# Interface changes in an antibody Fv designed against an RNA polymerase sigma-70 region 2 domain-containing protein

Bacterial target sequence: MSRGDEAAFRDLLARYRSTMYETAYAALLDPEQVDATVADAFAEARRTAAGFLDSLGSVSGWLTHLTRLCIAARRRSGRPAT

Starting Fv, numbered sequentially along each chain: VH: EVKLLESGGGLVKPGGSLKLSCTASGIDFALRVMSWVRQIPEKRLEWVASIFPTGNTHYPDSVAGRFTISRDNVRNILYLQMSSLRSEDTALYYCARDMTFKYWGQGTLVTVSS VL: DIVMTQAAFSNPVTLGTSASISCRSTKSVLNEYGITNLYWYLQKPGQSPQLLIYQLSNRASGVPNRFSSSGSGTDFTLRISRVEAEDVGVYYCAQASPDSVTFGGGTKLEIK

Predicted structure:
Amino acid sequence: MSRGDEAAFRDLLARYRSTMYETAYAALLDPEQVDATVADAFAEARRTAAGFLDSLGSVSGWLTHLTRLCIAARRRSGRPAT
Amino acid sequence: EVKLLESGGGLVKPGGSLKLSCTASGIDFALRVMSWVRQIPEKRLEWVASIFPTGNTHYPDSVAGRFTISRDNVRNILYLQMSSLRSEDTALYYCARDMTFKYWGQGTLVTVSS
Amino acid sequence: DIVMTQAAFSNPVTLGTSASISCRSTKSVLNEYGITNLYWYLQKPGQSPQLLIYQLSNRASGVPNRFSSSGSGTDFTLRISRVEAEDVGVYYCAQASPDSVTFGGGTKLEIK
Repeated sequence: MSRGDEAAFRDLLARYRSTMYETAYAALLDPEQVDATVADAFAEARRTAAGFLDSLGSVSGWLTHLTRLCIAARRRSGRPAT
Repeated sequence: EVKLLESGGGLVKPGGSLKLSCTASGIDFALRVMSWVRQIPEKRLEWVASIFPTGNTHYPDSVAGRFTISRDNVRNILYLQMSSLRSEDTALYYCARDMTFKYWGQGTLVTVSS
Repeated sequence: DIVMTQAAFSNPVTLGTSASISCRSTKSVLNEYGITNLYWYLQKPGQSPQLLIYQLSNRASGVPNRFSSSGSGTDFTLRISRVEAEDVGVYYCAQASPDSVTFGGGTKLEIK
């Protein structure tokens, strides 16, 4: 990812952080778990950005979906945020 | 260390108004859901308001339309504006973090009496 | 809305024995992700409430492992093994969601 792409990506995530936070909070109600989940979702978004850009899906839908997958993954592991 | 300190309680006549404050430290205040919970005489706990980082607010029917929660994210202060106060609003009012109330303040007493 | 019901007093217990406190909800408090949003608080005399248990069965930081909580559906139990004098106080259950919280009326723990 080029320097310009990284800056644009960072700005994109900043625009949607509150949406991702709200999605995770509604599920988890625990801010430490929410913070960890949003961080995981950001990392996954960074890894899959190229694949998303090849699709026609919305950014909001994509990031909300990733956030929900991270909620589900955290639930399957049974690990609390600590 | 998380510290929540309420202030602004006092004696008020029915129909009156009062504004409570809660100063927060040791948390990332701007990113947290904040709440008010009251303890009615004889033990009852009742949630009365919450405000999200997005500015979204929630109230139970018992106070909806009479109480307004707000926040100052620069000064890390949570507020509760109470109006049209009734005797049943007499309680100790706690500031708390989140909808799960992981941290509580010490409370500020509001007495509504003629 | 969801009503949480507790008895006002527990059965008195002898120090060092077990106590149980019950809580019932009028509706399920299980969310779509399989989290049961049931919470327990202790208010010791003269103190603010403190969180003991979150999401049915998780102990909050610093809470001794003699506190445990279980339940399913709409019936929940807080168990305190080896009750100590410092456990005296009022125990509240609550349900929480992103837009609402309701508390039970509280159960006072009594020691013989």

All structures and binding effects here are model predictions, and experiments might show otherwise.

## Heavy CDR-H1 and accompanying positions

Heavy Leu31→Tyr with heavy Thr100→Val is favored by the calculation. In CDR-H1, Leu31 offers a backbone hydrogen bond to target Tyr21, whereas tyrosine lies against target Arg17, Ser18 and Tyr21. In CDR-H3, valine replaces a hydroxyl with a methyl and firms up a marginal contact with target Leu29. Heavy Asp28 gains a salt bridge to target Arg17, while heavy Arg97 loses one to target Glu32. Either change could supply the benefit, and both pass into the incumbent, the best design so far.

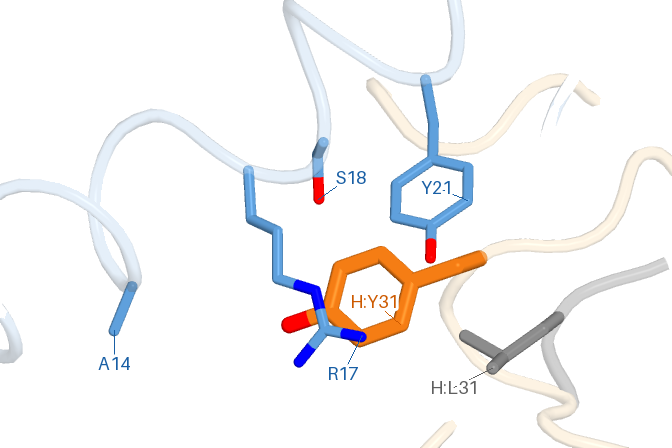
Heavy Leu31→Tyr beside target Arg17, Ser18 and Tyr21, with the old side chain gray, the new one orange and the target blue. The close-ups each come from a single predicted structure, whose polar contacts are dashed; the text goes by what most predictions agree on, which may be fewer bonds.

Heavy Tyr31→Asp with light Tyr54→Gly ranks worse. Aspartate keeps no stable contact where the ring met target Arg17, Ser18 and Tyr21, and glycine gives up the framework tyrosine's contact with target Asp30. The pose shifts, and the lost aromatic surface plausibly outweighs the salt bridges formed elsewhere.

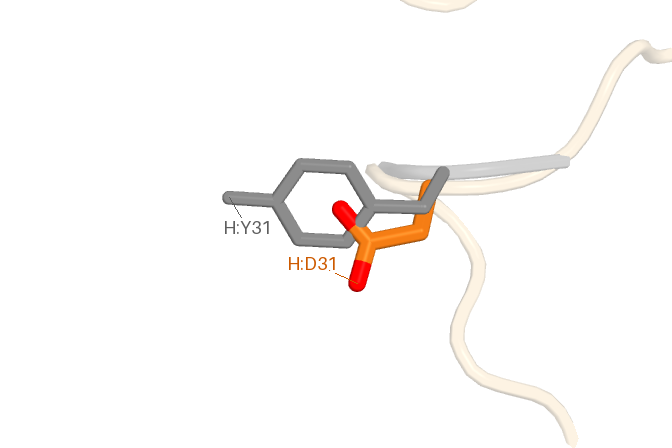
Heavy Tyr31→Asp, with the old binder laid onto the new pose and no target residue near enough to draw.

## Light CDR-L3 and the surroundings of target Tyr25

Predicted binding is reduced by light Ser97→Met and Pro98→Trp in CDR-L3. Methionine, like serine, only grazes target Leu29. Proline fits against target Ala26 and Leu29, but tryptophan retains only Ala26, so the added bulk appears to buy nothing. Heavy Tyr31 also loses contact with target Ser18 and Tyr21.

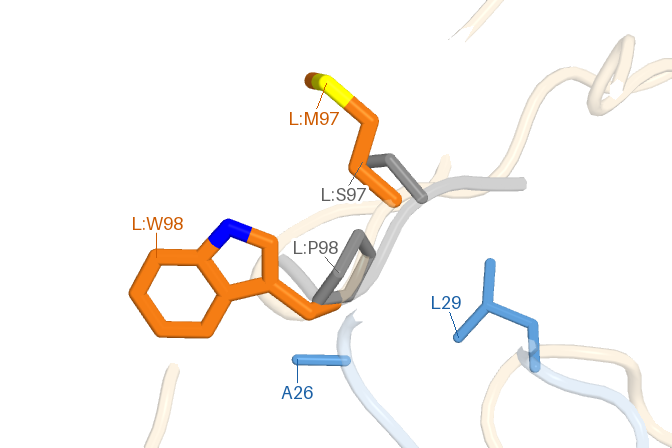
Light Pro98→Trp and Ser97→Met near target Ala26 and Leu29.

Heavy Phe52→Lys and Asp98→Thr, with light Tyr33→Trp and Ser97→Glu, are strongly disfavored. In the incumbent, heavy Phe52 lies against target Glu22 and Tyr25, heavy Asp98 hydrogen-bonds to that tyrosine, and light Tyr33 rests on target Ala27, Ile71 and Arg75. The variant cannot be placed reliably, so its contacts are unknown, though disturbing both partners of target Tyr25 is a plausible cause.

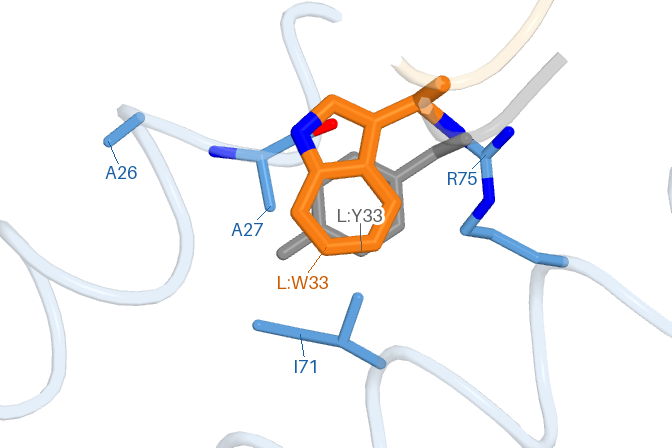
Light Tyr33→Trp with target Ala26, Ala27, Ile71 and Arg75.

## Heavy CDR-H2 and its neighbors

The variant combining heavy Tyr31→Leu and Asn56→Arg with light Gly34→Leu and Tyr54→Phe ranks worse. Heavy Arg56 forms a salt bridge with target Glu22 in place of asparagine's hydrogen bond and close fit, but heavy Thr54 loses its backbone hydrogen bond to that glutamate. Heavy Leu31 keeps only a backbone bond to target Tyr21, light Phe54 loosens from target Asp30, and light Leu34 stays peripheral. The new charge pair does not appear to compensate.

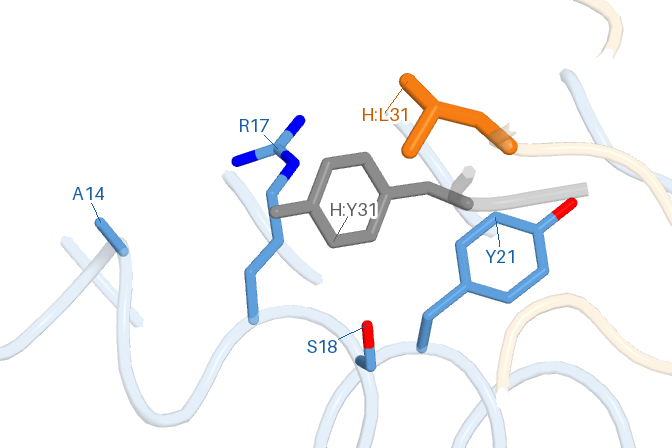
Heavy Tyr31→Leu beside target Arg17, Ser18 and Tyr21.

Heavy Phe52→Val with light Tyr33→Phe is predicted to diminish binding greatly. Light Phe33 preserves the contacts with target Ala27 and Ile71 and the backbone hydrogen bond to target Arg75. The short heavy Val52, however, no longer holds target Glu22 or Tyr25, and neighboring CDR-H2 residues lose their contact with target Ser18. Removal of the heavy-chain ring is therefore the likelier cause.

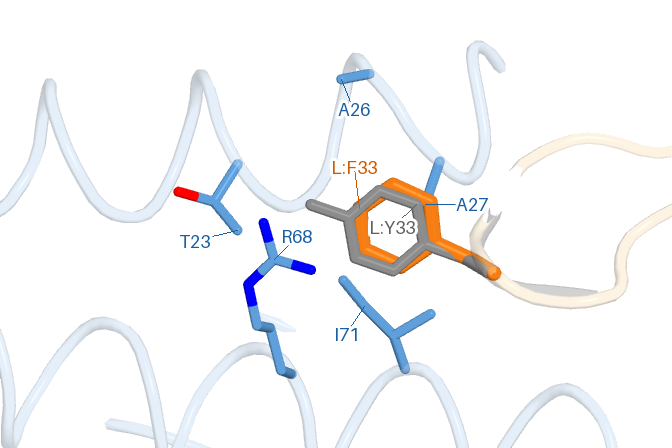
Light Tyr33→Phe near target Ala27, Arg68 and Ile71, with the old binder laid onto the new pose.

Heavy Tyr31→Leu and Asp98→Asn, with light Gln55→Phe and Ser97→Ala, rank far worse. Light Gln55 in CDR-L2 normally hydrogen-bonds to target Gln33 and the backbone of target Leu28, which a phenyl ring cannot do. Asparagine also removes the charge from heavy Asp98, a partner of target Tyr25. No dependable complex emerges to distinguish these possibilities.

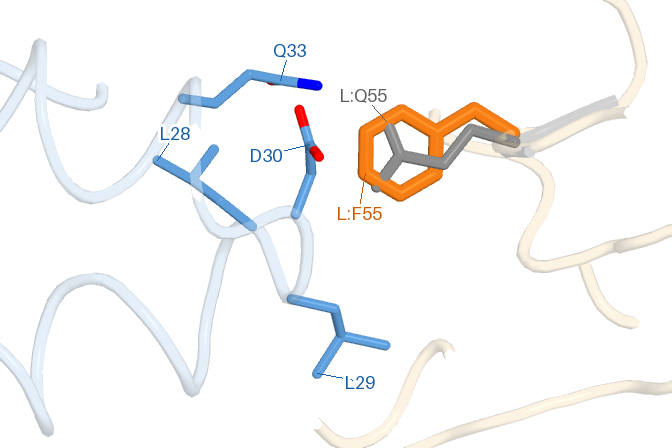
Light Gln55→Phe near target Leu28, Asp30 and Gln33, with the variant laid onto the earlier design's pose.

Heavy Ala30→Gly, Tyr31→Leu and Pro53→Thr, with light Asp99→Ser, are predicted to boost binding. Heavy Pro53 rests against target Ser18, Tyr21 and Tyr25. Threonine keeps those contacts and adds hydrogen bonds to target Ser18 and Glu22, including their backbones. Its hydroxyl and backbone NH, both absent from proline, suggest why it suits this helix. Heavy Leu31 touches target Arg17 and Tyr21, while heavy position 30 and light position 99 make no lasting contact before or after. Heavy Thr53 is the likeliest contributor, although it is not isolated, and the whole set enters the incumbent.

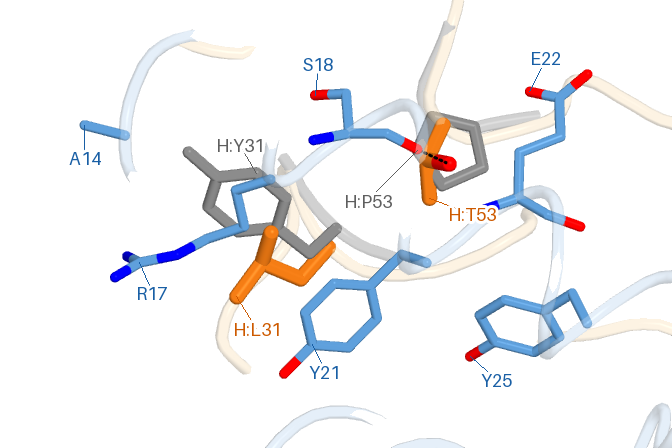
Heavy Pro53→Thr and Tyr31→Leu along target Arg17, Ser18, Tyr21, Glu22 and Tyr25.

## Light CDR-L1 and the heavy-chain loops

The calculation disfavors heavy Leu31→Ile combined with light Asn31→Met, Ile35→Arg and Tyr54→Phe. In CDR-L1, methionine loses asparagine's hydrogen bond to the backbone of target Ala27. Arginine bonds to target Gln33 but abandons isoleucine's fit against target Leu28 and Arg75. Heavy Ile31 retains target Tyr21 without Arg17, and light Phe54 remains marginal. Exchanging polar and nonpolar roles in CDR-L1 may account for the decline.

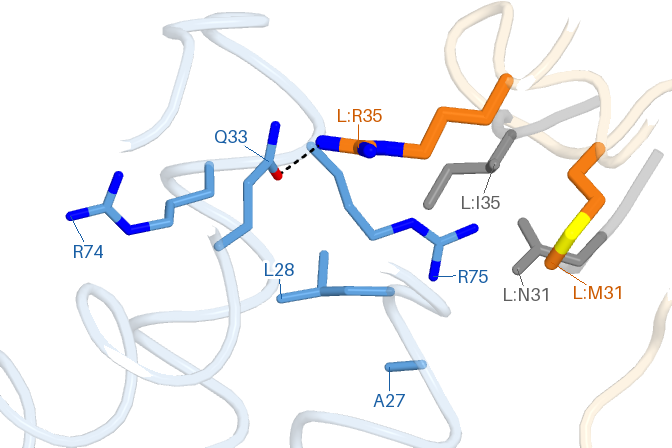
Light Ile35→Arg and Asn31→Met near target Ala27, Leu28, Gln33 and Arg75.

Heavy Val33→Ser and Asp98→Phe, with light Tyr39→Ala and Ser97→Lys, are predicted to be severely damaging. Serine removes nonpolar surface that meets target Tyr25, and phenylalanine puts a large ring where aspartate adjoins target Pro31. Both light-chain positions lie at the fringe of target Leu29. The binding geometry becomes too uncertain to single out a cause.

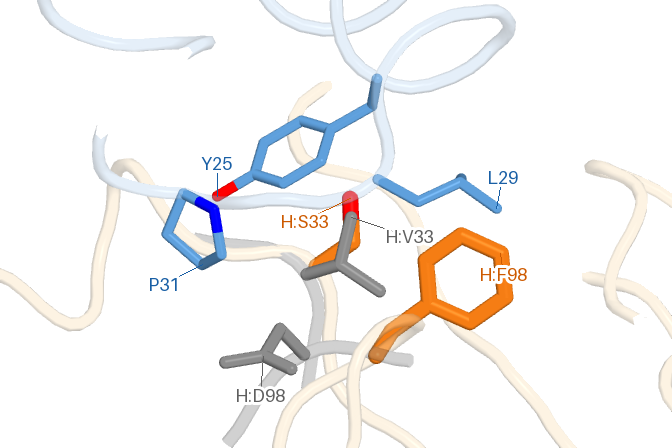
Heavy Asp98→Phe and Val33→Ser near target Tyr25, Leu29 and Pro31.

Reverting heavy Thr53→Pro and Val100→Thr sharply reduces predicted binding. Proline loses the hydrogen bonds to target Ser18 and Glu22 and touches only target Tyr21, while heavy Thr54 and Asn56 also loosen from that glutamate. Heavy Thr100 still contacts target Leu29, as valine does. The losses thus center on CDR-H2, supporting a role for heavy Thr53 in seating the loop.

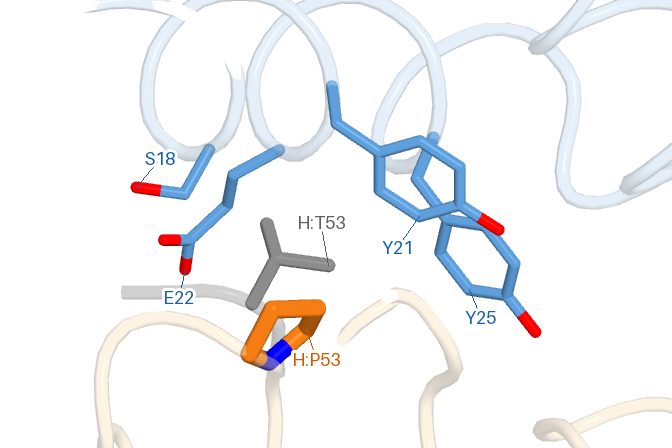
Heavy Thr53→Pro beside target Ser18, Tyr21, Glu22 and Tyr25.

Heavy Leu31→Ser, Thr53→Pro and Val100→Ile, with light Pro98→Tyr, rank worse. Proline again forfeits threonine's hydrogen bonds and only skims target Tyr21. Serine trades leucine's contacts with target Arg17 and Tyr21 for a backbone bond to the latter. Heavy Ile100 extends from target Leu29 to Asp30, and light Tyr98 keeps target Ala26, but these apparently cannot offset the weaker hold on the helix.

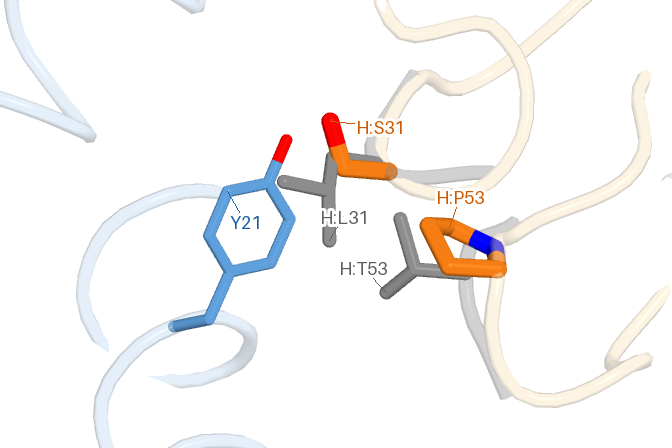
Heavy Thr53→Pro and Leu31→Ser near target Tyr21, with the old binder laid onto the new pose.

Light Ile35→Thr with light Ala96→Ser is strongly disfavored. Threonine hydrogen-bonds to target Arg75 but loses isoleucine's nonpolar fit against that residue and target Leu28. Serine, like alanine, only brushes target Leu29, and heavy Thr53 loses part of its hold on the target. Together with the arginine variant, this suggests that a polar bond is a poor substitute for hydrophobic contact at light position 35.

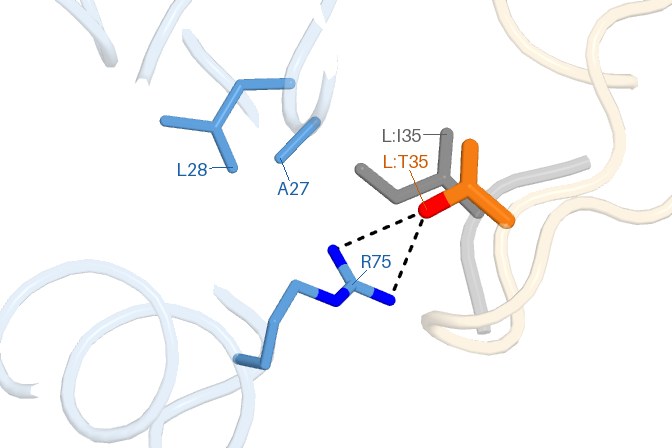
Light Ile35→Thr with target Ala27, Leu28 and Arg75.

## Heavy CDR-H3, CDR-H2 and the target's acidic residues

Heavy Phe52→Lys and Arg97→Leu, with light Gly34→Leu and Ala96→Ile, rank far worse. Lysine removes the ring next to target Tyr25, and leucine cannot reproduce the salt bridge from heavy Arg97 to target Glu32. The light-chain changes add bulk at the edges of target Arg75 and Leu29. Without a trustworthy model of this complex, each explanation remains tentative.

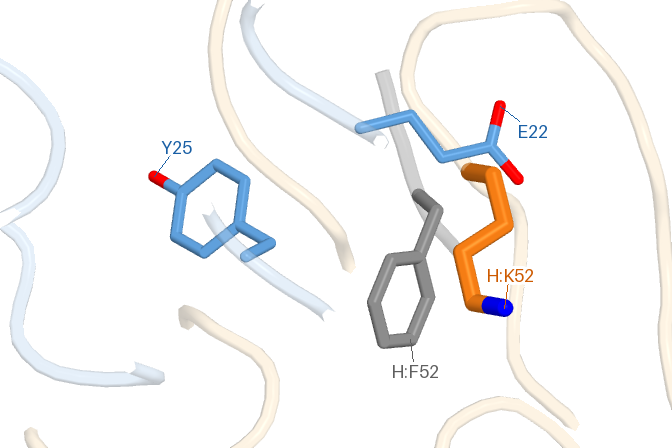
Heavy Phe52→Lys beside target Glu22 and Tyr25.

Predicted binding falls steeply with heavy Arg97→Ser and light Asn37→Ile. Serine lacks both the reach and the charge with which arginine meets target Pro31 and Glu32. Light Asn37 has only slight contact with target Leu29, though it might support its own loop. The variant finds no convincing placement, and either change could be responsible.

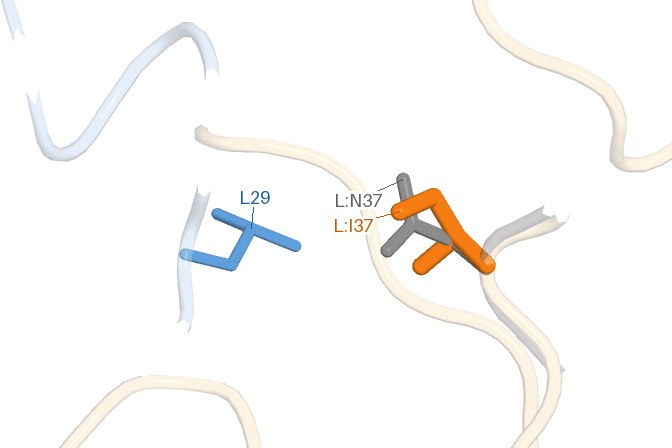
Light Asn37→Ile near target Leu29, with the variant laid onto the earlier design's pose.

Heavy Thr54→His, Gly55→Asn and Lys102→Ala, with light Ser97→Leu, are predicted to be highly damaging. In the incumbent, heavy Thr54 fits against target Ser18 and hydrogen-bonds to target Glu22, so larger residues here and at the adjacent glycine may crowd the loop. Alanine cannot form the salt bridges that lysine makes to target Asp30 and Glu32. The resulting structure is too uncertain to confirm either effect.

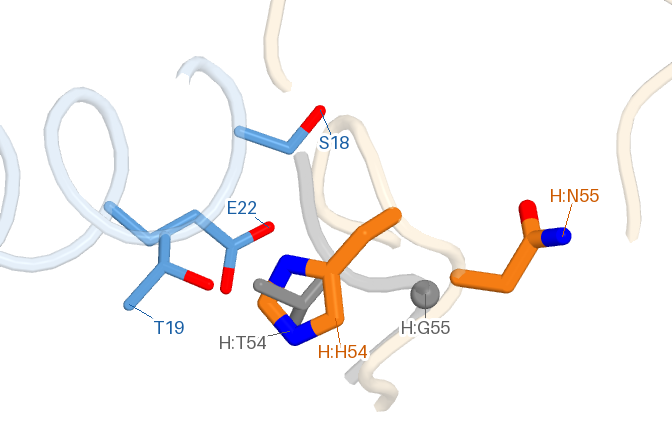
Heavy Thr54→His and Gly55→Asn near target Ser18, Thr19 and Glu22.

Heavy Leu31→Glu, Phe52→Leu and Arg97→Gln, with light Tyr54→Asn, rank far worse. Heavy Glu31 forms no salt bridge with target Arg17 and scarcely reaches target Tyr21. Heavy Leu52 keeps target Glu22 but loses Tyr25, and heavy Gln97 gives up the bridge to target Glu32. Light Asn54 gains a hydrogen bond to target Asp30, seemingly too little when heavy Thr53 also loses hydrogen bonds.

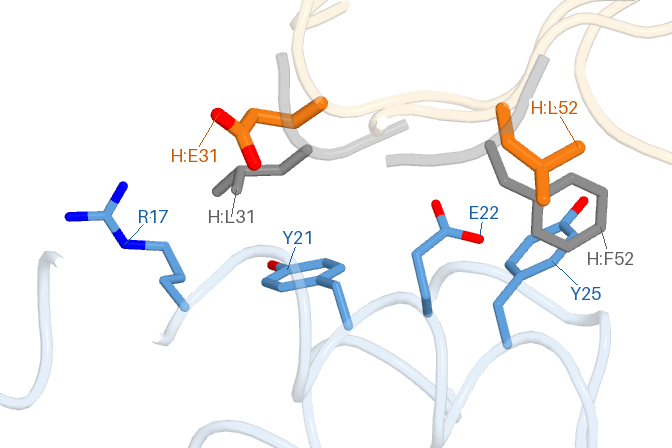
Heavy Leu31→Glu and Phe52→Leu with target Arg17, Tyr21, Glu22 and Tyr25.

## The resulting interface

The best design overall carries heavy Ala30→Gly, Pro53→Thr and Thr100→Val and light Asp99→Ser, with heavy position 31 back at leucine. It ranks better than the start, and its interface is predicted with moderate confidence.

Final sequence: VH: EVKLLESGGGLVKPGGSLKLSCTASGIDFGLRVMSWVRQIPEKRLEWVASIFTTGNTHYPDSVAGRFTISRDNVRNILYLQMSSLRSEDTALYYCARDMVFKYWGQGTLVTVSS VL: DIVMTQAAFSNPVTLGTSASISCRSTKSVLNEYGITNLYWYLQKPGQSPQLLIYQLSNRASGVPNRFSSSGSGTDFTLRISRVEAEDVGVYYCAQASPSSVTFGGGTKLEIK

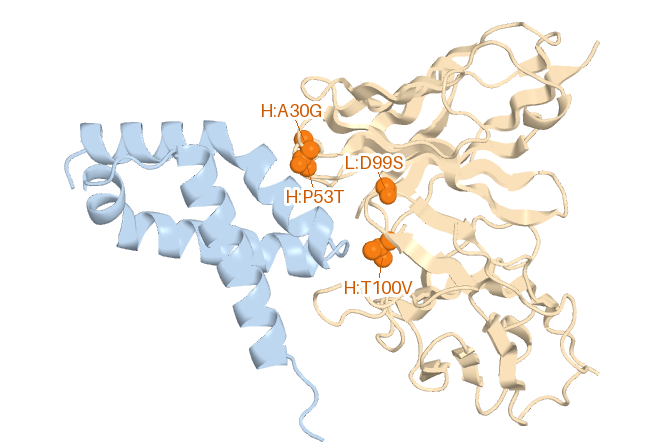
The whole final complex, with the target pale blue, the binder pale orange and side chains that differ from the start as orange spheres.

Because the changes come in groups, preferences at single positions are inferences. Along the target helix from Arg17 to Tyr25, the predictions favor an aromatic ring at heavy position 52, small hydrogen-bonding threonines at heavy 53 and 54, and leucine or tyrosine at heavy 31. Around target Leu29 to Glu32, they favor nonpolar valine at heavy 100, aspartate at heavy 98, and positive charges at heavy 97 and 102 facing the acidic residues.

On the light chain, the predictions favor keeping Asn31 and Gln55 as hydrogen-bond partners for the target backbone, Tyr33 and Ile35 against the surface formed by target Ala27, Leu28, Ile71 and Arg75, and compact Pro98 beside target Ala26. They disfavor variants that return proline to heavy 53, remove the ring at heavy 52, neutralize heavy 97, acidify heavy 31, make light 35 polar or add bulk to CDR-L3.